Designing a minibinder against an Hpt domain-containing protein from Ramlibacter humi

Target sequence: MKDTMPGCEGMLKLLALLPAPTRAQMVAMYRETLTSQLRSLQTAFEGFPGEELAPLVHKLAGSAAMMQDPDLSVPARAMERALRSGDGETAASHWPEVRAAAARTLVALEPF

Starting binder sequence: NPLSPEEIKEQIEDLEELVEEIKKAAEKNPKYKEDFEKAQKALDKLKEMEEKGEIDEEEYQKLLVIVLLIGWKVVKEAKKEKKKKGGKKGKKQ

A model of the two together, with the target as the first chain:
């Protein structure tokens, strides 16, 4: 059994237990929050690497963790740790992983 | 697949940060005062569960959802209000 592959299982279980109107509201708000946070990160990455990136990544990681979405929160935490240790090269290597995880999360949210 | 005690602690810390953002918004605009009080009350109950070591999963998730829905709504609306003020000022310059 490969139950460790989809890191979104906790999130999907949480959403499946909610009444349909509440579930739709949560999905809409998480999708909107992710999209906004990712846009901010992309802009910062293109203009101002370093200090501004760490707080932005921290918020993204926290949003994912609160939604029980470790597929996203784990690589986001790794990126945050690299930024806070001053290792911008390692942090930059995590950004594609974070984007890919976020894309998977957004796809996982589509049926709701 | 229930959260470990450490995962719950970390999640509550993240929720505390979100509730602090709601508090700051309520300090600037009283229309968020009720939202803050409701979110803080829910957070206090989550922390009480953690302190006792007795997690009722259904109640925990209900409280988590309350904090998230309020917090993300308030953050979005407060950000939108800042944009509205900034855009108006920028146009006059």
């Amino acid at each position: 059994m490969k139950d460790t592959m989809p890191g979104c299982e906790g999130m999907l279980k949480l959403l499946a237990l909610l009444p349909a109107p509440t579930r739709a509201q949560m999905v809409a708000m998480y999708r909107e929050t992710l999209t906004s946070q990712l846009r901010s990160l992309q802009t910062a990455f293109e203009g101002f690497p370093g200090e501004e990136l760490a707080p932005l990544v921290h918020k993204l990681a926290g949003s994912a963790a609160m939604m029980q979405d470790p597929d996203l929160s784990v690589p986001a935490r790794a990126m945050e740790r690299a930024l806070r240790s001053g290792d911008g090269e390692t942090a930059a290597s995590h950004w594609p992983e974070v984007r890919a995880a976020a894309a998977r999360t957004l796809v996982a949210l589509e049926p709701f | 697949n229930p959260l470990s005690p450490e995962e719950i602690k970390e999640q509550i810390e993240d929720l505390e940060e979100l509730v602090e953002e709601i508090k700051k918004a309520a300090e600037k605009n009283p229309k968020y005062k009720e939202d803050f009080e409701k979110a803080q009350k829910a957070l206090d109950k989550l922390k009480e569960m953690e302190e006792k070591g007795e997690i009722d999963e259904e109640e925990y998730q209900k409280l988590l959802v309350i904090v998230l829905l309020i917090g993300w709504k308030v953050v979005k609306e407060a950000k939108k209000e800042k944009k509205k003020k900034g855009g108006k000022k920028g146009k006059k310059q």

All structures and binding effects described here are computed predictions, and none is an experimental measurement.

Trial 1. Note on E17R and L64F: predicted binding falls far below that of the template, meaning the best design so far, here the starting one. In the template, binder E17 on helix 1 hydrogen-bonds to target H58, and binder L64 on helix 3 rests against target L14. The variant cannot be placed reliably on the target, so we have no new contacts to read. Either the charge reversal or the added bulk could be responsible.

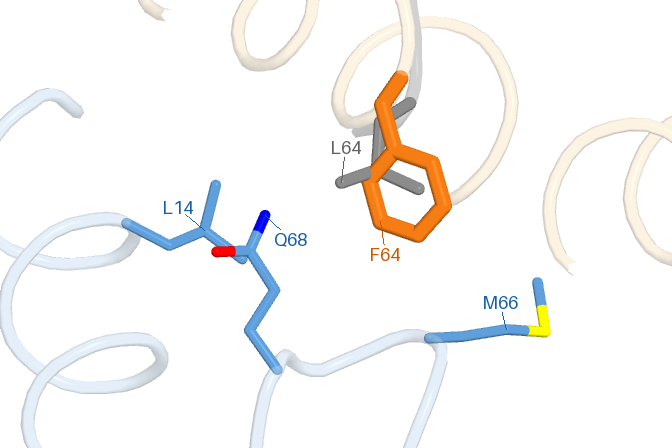
Binder edit L64F near target L14, M66 and Q68, with the old side chain in gray, the new one in orange and target residues in blue. Each close-up shows one of several predicted models, with close polar atoms joined by dashes; the text goes by what most predictions agree on, which may be fewer bonds.

Trial 2. N1Q with Q11W likely disfavors complex formation. The binder's first residue loses a faint contact with target K13. On helix 1, binder Q11 hydrogen-bonds to the backbone of target A65 and M66; tryptophan lies against both but keeps only the bond to A65. Glutamine's amide can both donate and accept hydrogen bonds, which may suit this exposed backbone better, although the two edits are not tested apart.

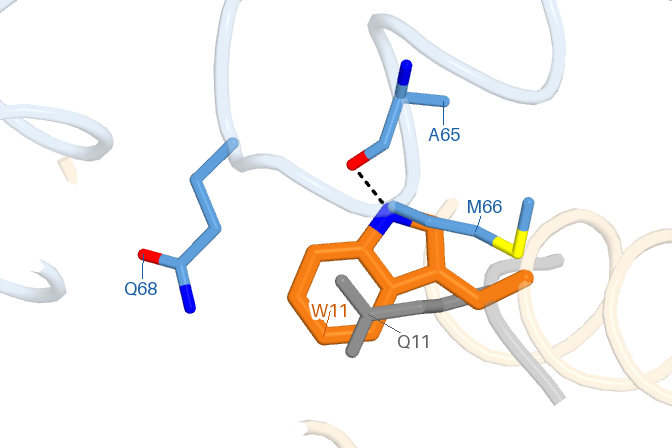
Binder edit Q11W beside target A65, M66 and Q68.

Trial 3. Incorporating L3F, L18F, L69W and K73Y is predicted to reduce affinity sharply. Binder F3 settles against target Q68, F18 keeps leucine's contact with target M66, and Y73 still only grazes target M29. Binder W69 reaches target T22, Q25 and M29 but gives up M26. Elsewhere, binder Q11 lets go of target M66, and binder W72 of target S63. The bulky rings may be pushing existing contacts out of place.

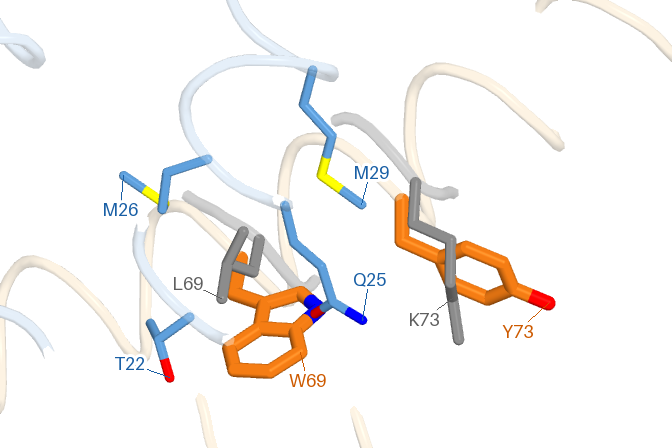
Binder edits L69W and K73Y beside target T22, Q25, M26 and M29.

Trial 4. L3F, L18V, E21D and L64F: a much worse binder in the prediction. Binder F3 makes no lasting contact this time, and D21 stays at the fringe of target K59. The shorter V18 no longer reaches target M66, while binder F64 shifts from target L14 to M66. Binder Q11 also loses its backbone hydrogen bonds and its contact with M66, suggesting that helix 1 is less well seated.

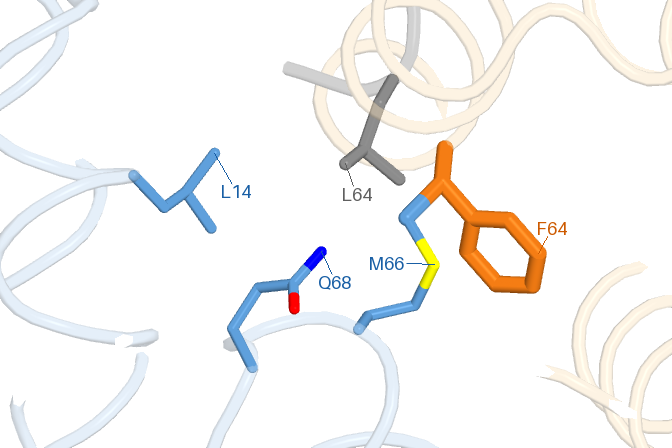
Binder edit L64F with target L14, M66 and Q68.

Trial 5. With L69I and W72N, the binder is expected to bind far less tightly. On helix 3, binder W72 spreads its ring across target M29, Y30, S63 and M67, whereas the small, polar asparagine retains only M29. Binder L69 lies against target Q25 and M26, but isoleucine merely brushes T22 and M26. Both edits uncover a largely nonpolar surface, which probably explains the drop.

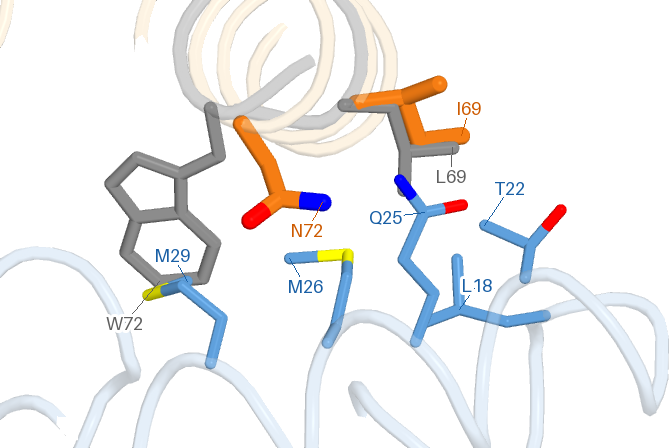
Binder edits W72N and L69I near target L18, T22, Q25, M26 and M29, with the old binder laid onto the new pose.

Trial 6. Carrying E17H, V65F, L69S and W72G, the modelled complex appears much less stable than with the template. No dependable binding arrangement emerges. The edits replace the glutamate bonded to target H58, enlarge the valine that sits against target L18 and M26, and strip nonpolar bulk from binder positions 69 and 72. Any of these could matter.

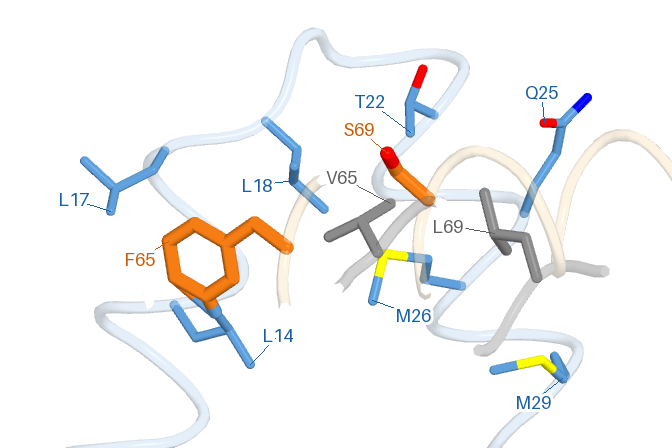
Binder edits V65F and L69S near target L14, L17, L18, T22, Q25, M26 and M29.

Trial 7. Note on W72L: predicted binding goes down steeply. This edit comes alone, so it tells us about one position, and it is enough to leave the binder without a trustworthy pose. Leucine is hydrophobic too, so greasiness is evidently insufficient. The surface formed by target M29, Y30, S63 and M67 seems to need the reach of tryptophan's broad, flat ring.

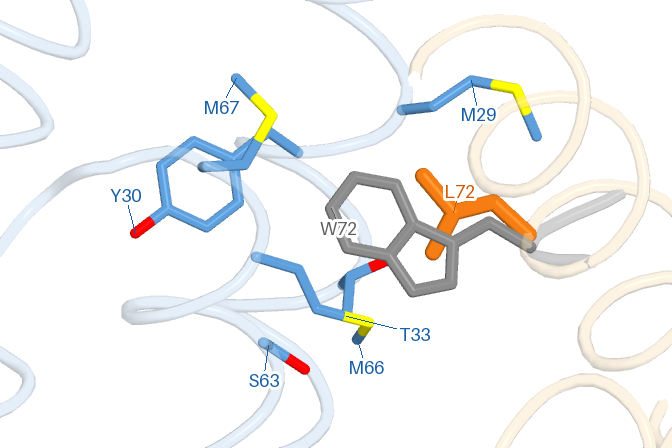
Binder edit W72L, laid onto the earlier design's pose, with target M29, Y30, T33, S63, M66 and M67.

Trial 8. The set K24E, E34K, E51K and V75G likely leaves complex formation essentially unaffected. These binder positions, spread over all three helices, have no lasting contact with the target before or after. That is probably why charge reversals and even a helix-weakening glycine pass unnoticed. The template stays as it is.

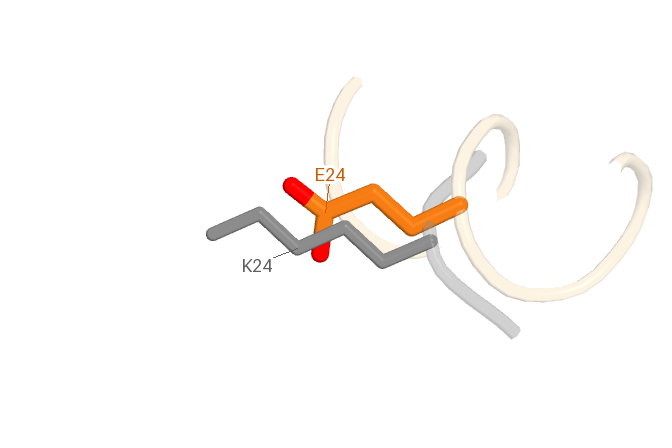
Binder edit K24E, with no target residue close enough to be drawn.

Trial 9. Incorporating D14N, L15I, E21R and L69M is predicted to reduce affinity. Binder N14 touches target G62 and M66 but loses aspartate's salt bridge to target R77, and binder R21 brings a positive charge close to target K59. The nonpolar contacts hold up: binder I15 keeps target M66, M69 adds target M29, and L3 gains target Q68. Repulsion is a plausible cause of the decline, though it is not isolated.

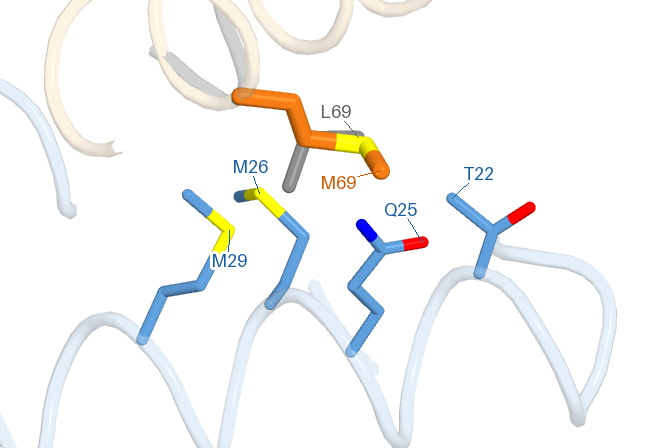
Binder edit L69M beside target T22, Q25, M26 and M29.

Trial 10. N1S and D14F: a better binder, by prediction. Binder S1 only skims target K13, as asparagine did. On helix 1, F14 gives up the salt bridge to target R77 but lies across target H58, G62, A65, M66 and R77, and binder L3 gains target Q68. Glycine and alanine leave room on a helix surface that a ring can fill, so F14 is the likelier contributor. Both edits enter the template.

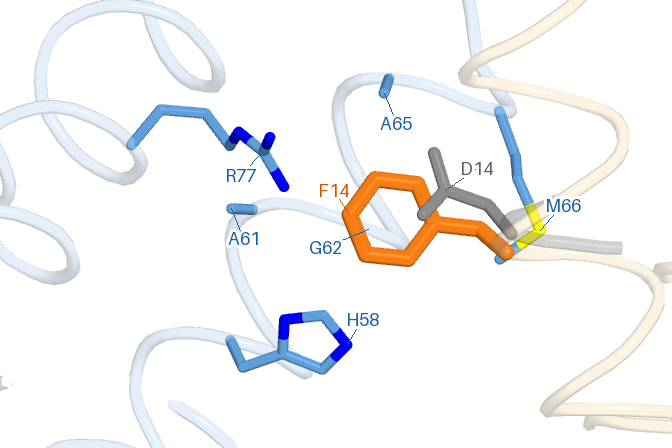
Binder edit D14F over target H58, A61, G62, A65, M66 and R77.

Trial 11. With F14H, the binder is expected to bind more tightly. Histidine keeps target H58, G62 and M66 but drops A65 and R77, and binder Q61 loses target L17. The contacts alone therefore do not explain the gain. Perhaps a smaller, more polar ring better suits a site bordered by histidine and arginine. H14 is carried forward.

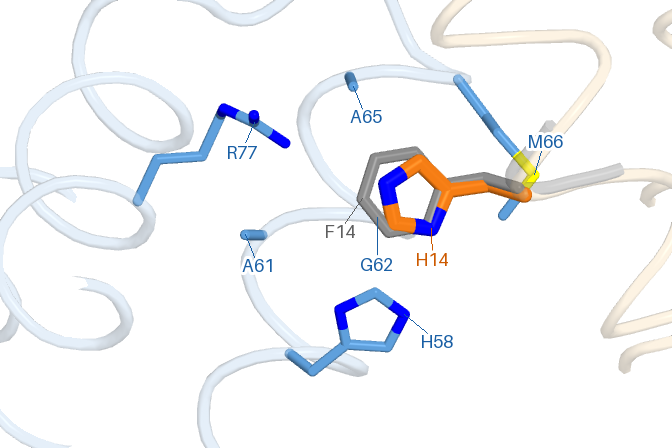
Binder edit F14H over target H58, A61, G62, A65, M66 and R77.

Trial 12. Carrying L3Y, E10D, L15A and E17L, the complex appears far less stable in the model than with the template. Binder Y3 adds a hydrogen bond to target Q68, and D10 keeps the salt bridge to target R77 but loses glutamate's snug fit against A65 and R77. Binder L17 cannot hydrogen-bond to target H58. Binder A15 hardly reaches target M66, and binder Q11 loses it, though binder V67 picks it up. The losses along helix 1 seem to outweigh the gains.

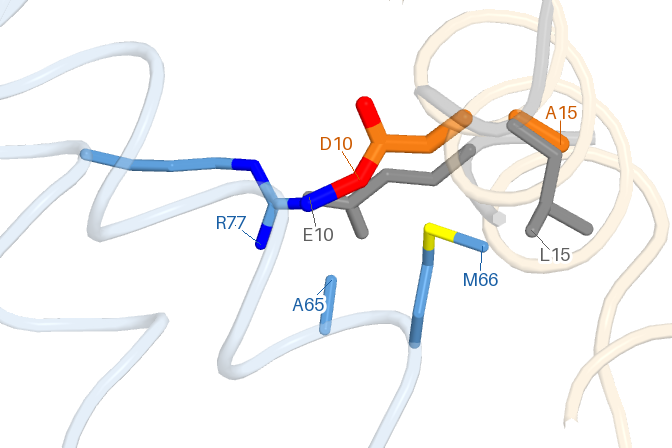
Binder edits E10D and L15A near target A65, M66 and R77.

Trial 13. Note on Q61I: predicted binding stays about where it was. On helix 3, binder Q61 touches target L14 and hydrogen-bonds to target Q68; isoleucine keeps only the first of these. The bond may be worth little, since water can substitute for such partners at a surface. Q61 remains.

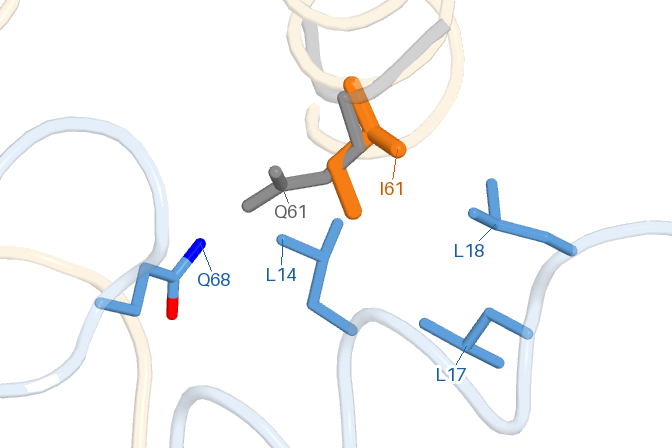
Binder edit Q61I among target L14, L17, L18 and Q68.

Trial 14. The combination of L15M, L64K, L68V and K83A likely favors complex formation. Binder L64 had only slight contact with target M66, whereas K64 lies along it and hydrogen-bonds to its backbone and to target Q68. Binder M15 keeps target M66, V68 keeps target M26 and M66 but loses M67, and position 83 stays clear of the target. Nearby, binder Q11 loses its bond to the M66 backbone and replaces binder E10 against target A65, while binder Q61 regains target L17. Lysine's long stem and polar tip offer an appealing explanation, but no variant isolates it. All four edits join the template.

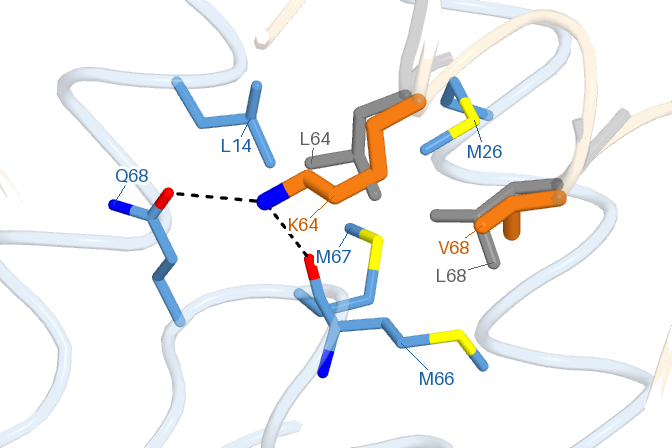
Binder edits L68V and L64K with target L14, M26, M66, M67 and Q68.

Trial 15. Incorporating Q61I, now in the updated template, is not expected to alter affinity appreciably. Glutamine touches target L14 and L17 and bonds to Q68, while isoleucine only grazes these and target L18. Binder E57 gains a salt bridge to target K13, and binder K76 draws against target E32. These may compensate, or position 61 may simply be tolerant. The edit is not kept.

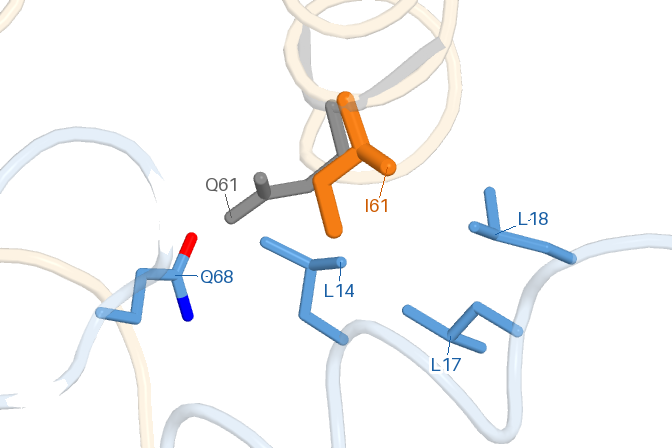
Binder edit Q61I in the updated template, with target L14, L17, L18 and Q68.

Trial 16. Q11M, Q61E, L69M and K73L: a far worse binder, as modelled. Binder M11 still touches target M66 but cannot make glutamine's hydrogen bond to the A65 backbone. Binder E61 loses target L17 and Q68, while M69 and L73 contact much what their predecessors did. Binder L18 now meets target M66, but K64 no longer lies along it. Since position 61 has tolerated isoleucine, suspicion falls on Q11M, although a new charge at 61 could also hurt.

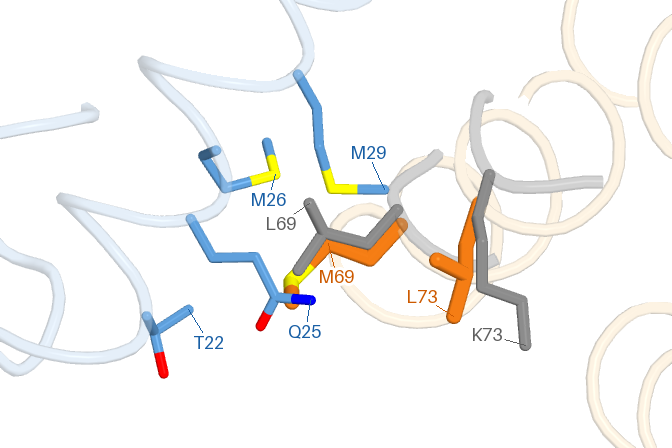
Binder edits L69M and K73L beside target T22, Q25, M26 and M29.

Trial 17. With E21V, the binder is expected to bind about as tightly as before. In this template, binder E21 on helix 1 forms a salt bridge with target K59. Valine makes no lasting contact, and binder L18 gains target M66. The bridge seems dispensable, perhaps because exposed charges are already well served by water. E21 stays.

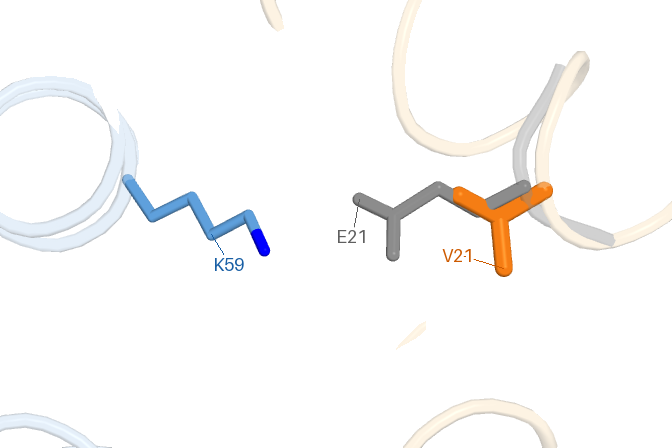
Binder edit E21V near target K59.

Trial 18. Carrying E10S, Q61V, V65G and K79L, the predicted complex appears about as stable as with the template. Binder S10 holds target R77 by a hydrogen bond instead of a salt bridge, and L79 loses lysine's bond to target S36. Binder G65 loses target L18 and scarcely meets M26, but V61 covers target L14, L17 and L18, and binder E57 joins it at L17. One residue may be making up for its neighbor. None of the edits is kept.

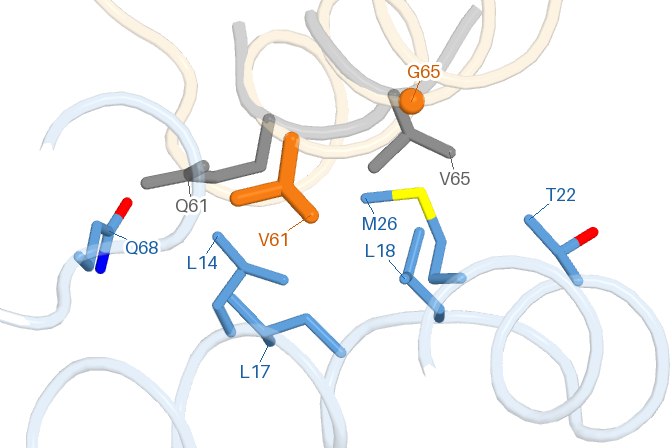
Binder edits Q61V and V65G near target L14, L17, L18, T22, M26 and Q68.

Trial 19. Note on L3Y, V65W, W72L and K76Y: predicted binding drops heavily. The variant has no reliable pose to inspect. In the template, binder L3 touches target Q68, V65 meets target L18 and M26, K76 pairs with target E32, and W72 spans target M29, Y30, T33, S63 and M67. W72L was very damaging alone and could suffice here, so we learn little about the other edits.

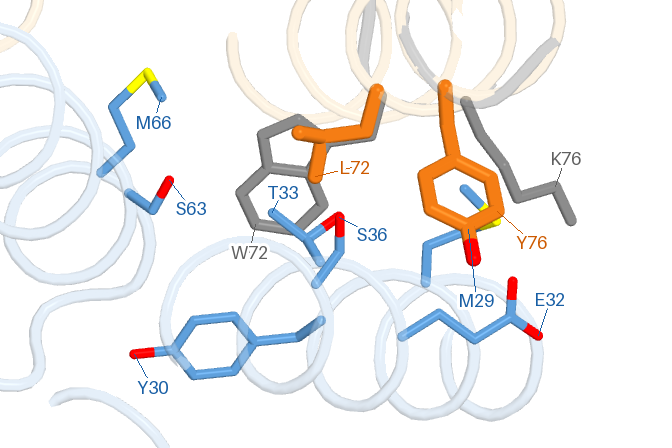
Binder edits W72L and K76Y, laid onto the earlier design's pose, with target M29, Y30, E32, T33, S36, S63 and M66.

The best design overall comes from trial 14 and carries N1S, D14H, L15M, L64K, L68V and K83A. It is predicted to bind far better than the starting design, with a confidently modelled interface.

Final binder sequence: SPLSPEEIKEQIEHMEELVEEIKKAAEKNPKYKEDFEKAQKALDKLKEMEEKGEIDEEEYQKLKVIVVLIGWKVVKEAKKEKAKKGGKKGKKQ

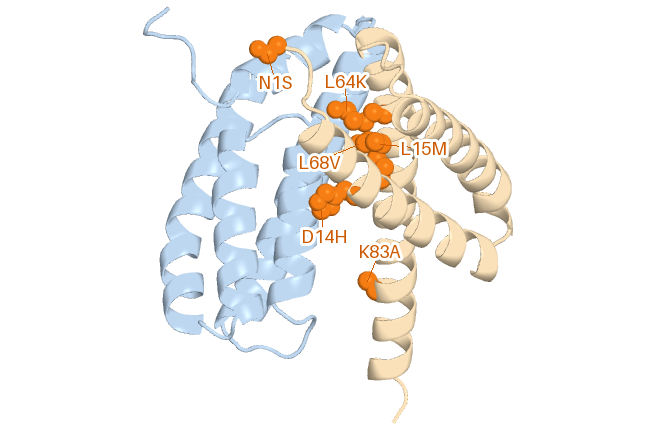
The whole final complex, with the target in pale blue, the binder in pale orange and side chains that differ from the start as orange spheres.

The predictions favor a binder that covers the target's methionine-rich surface with helices 1 and 3. The clearest preference is for tryptophan at binder position 72, over target M29, Y30, T33, S63 and M67. Beside it, the best design uses modest aliphatic side chains, V65, V68 and L69, around target M26.

Around target M66, the predictions favor nonpolar contact combined with hydrogen bonding. Binder position 14 does best with a ring over target H58, G62 and M66, and histidine is preferred to phenylalanine. Binder M15 supplies nonpolar contact, Q11 bonds to the target A65 backbone, K64 to the M66 backbone and Q68, and E17 to H58. The evidence for these last four residues comes only from grouped edits. Binder positions 21 and 61 accept some neutral replacements, and 10 and 79 also appear forgiving.

Above all, the predictions argue against shrinking binder W72. More tentatively, they disfavor replacing Q11 or E17, putting aromatic bulk at binder positions 64, 65 or 69, and placing a positive charge beside target K59.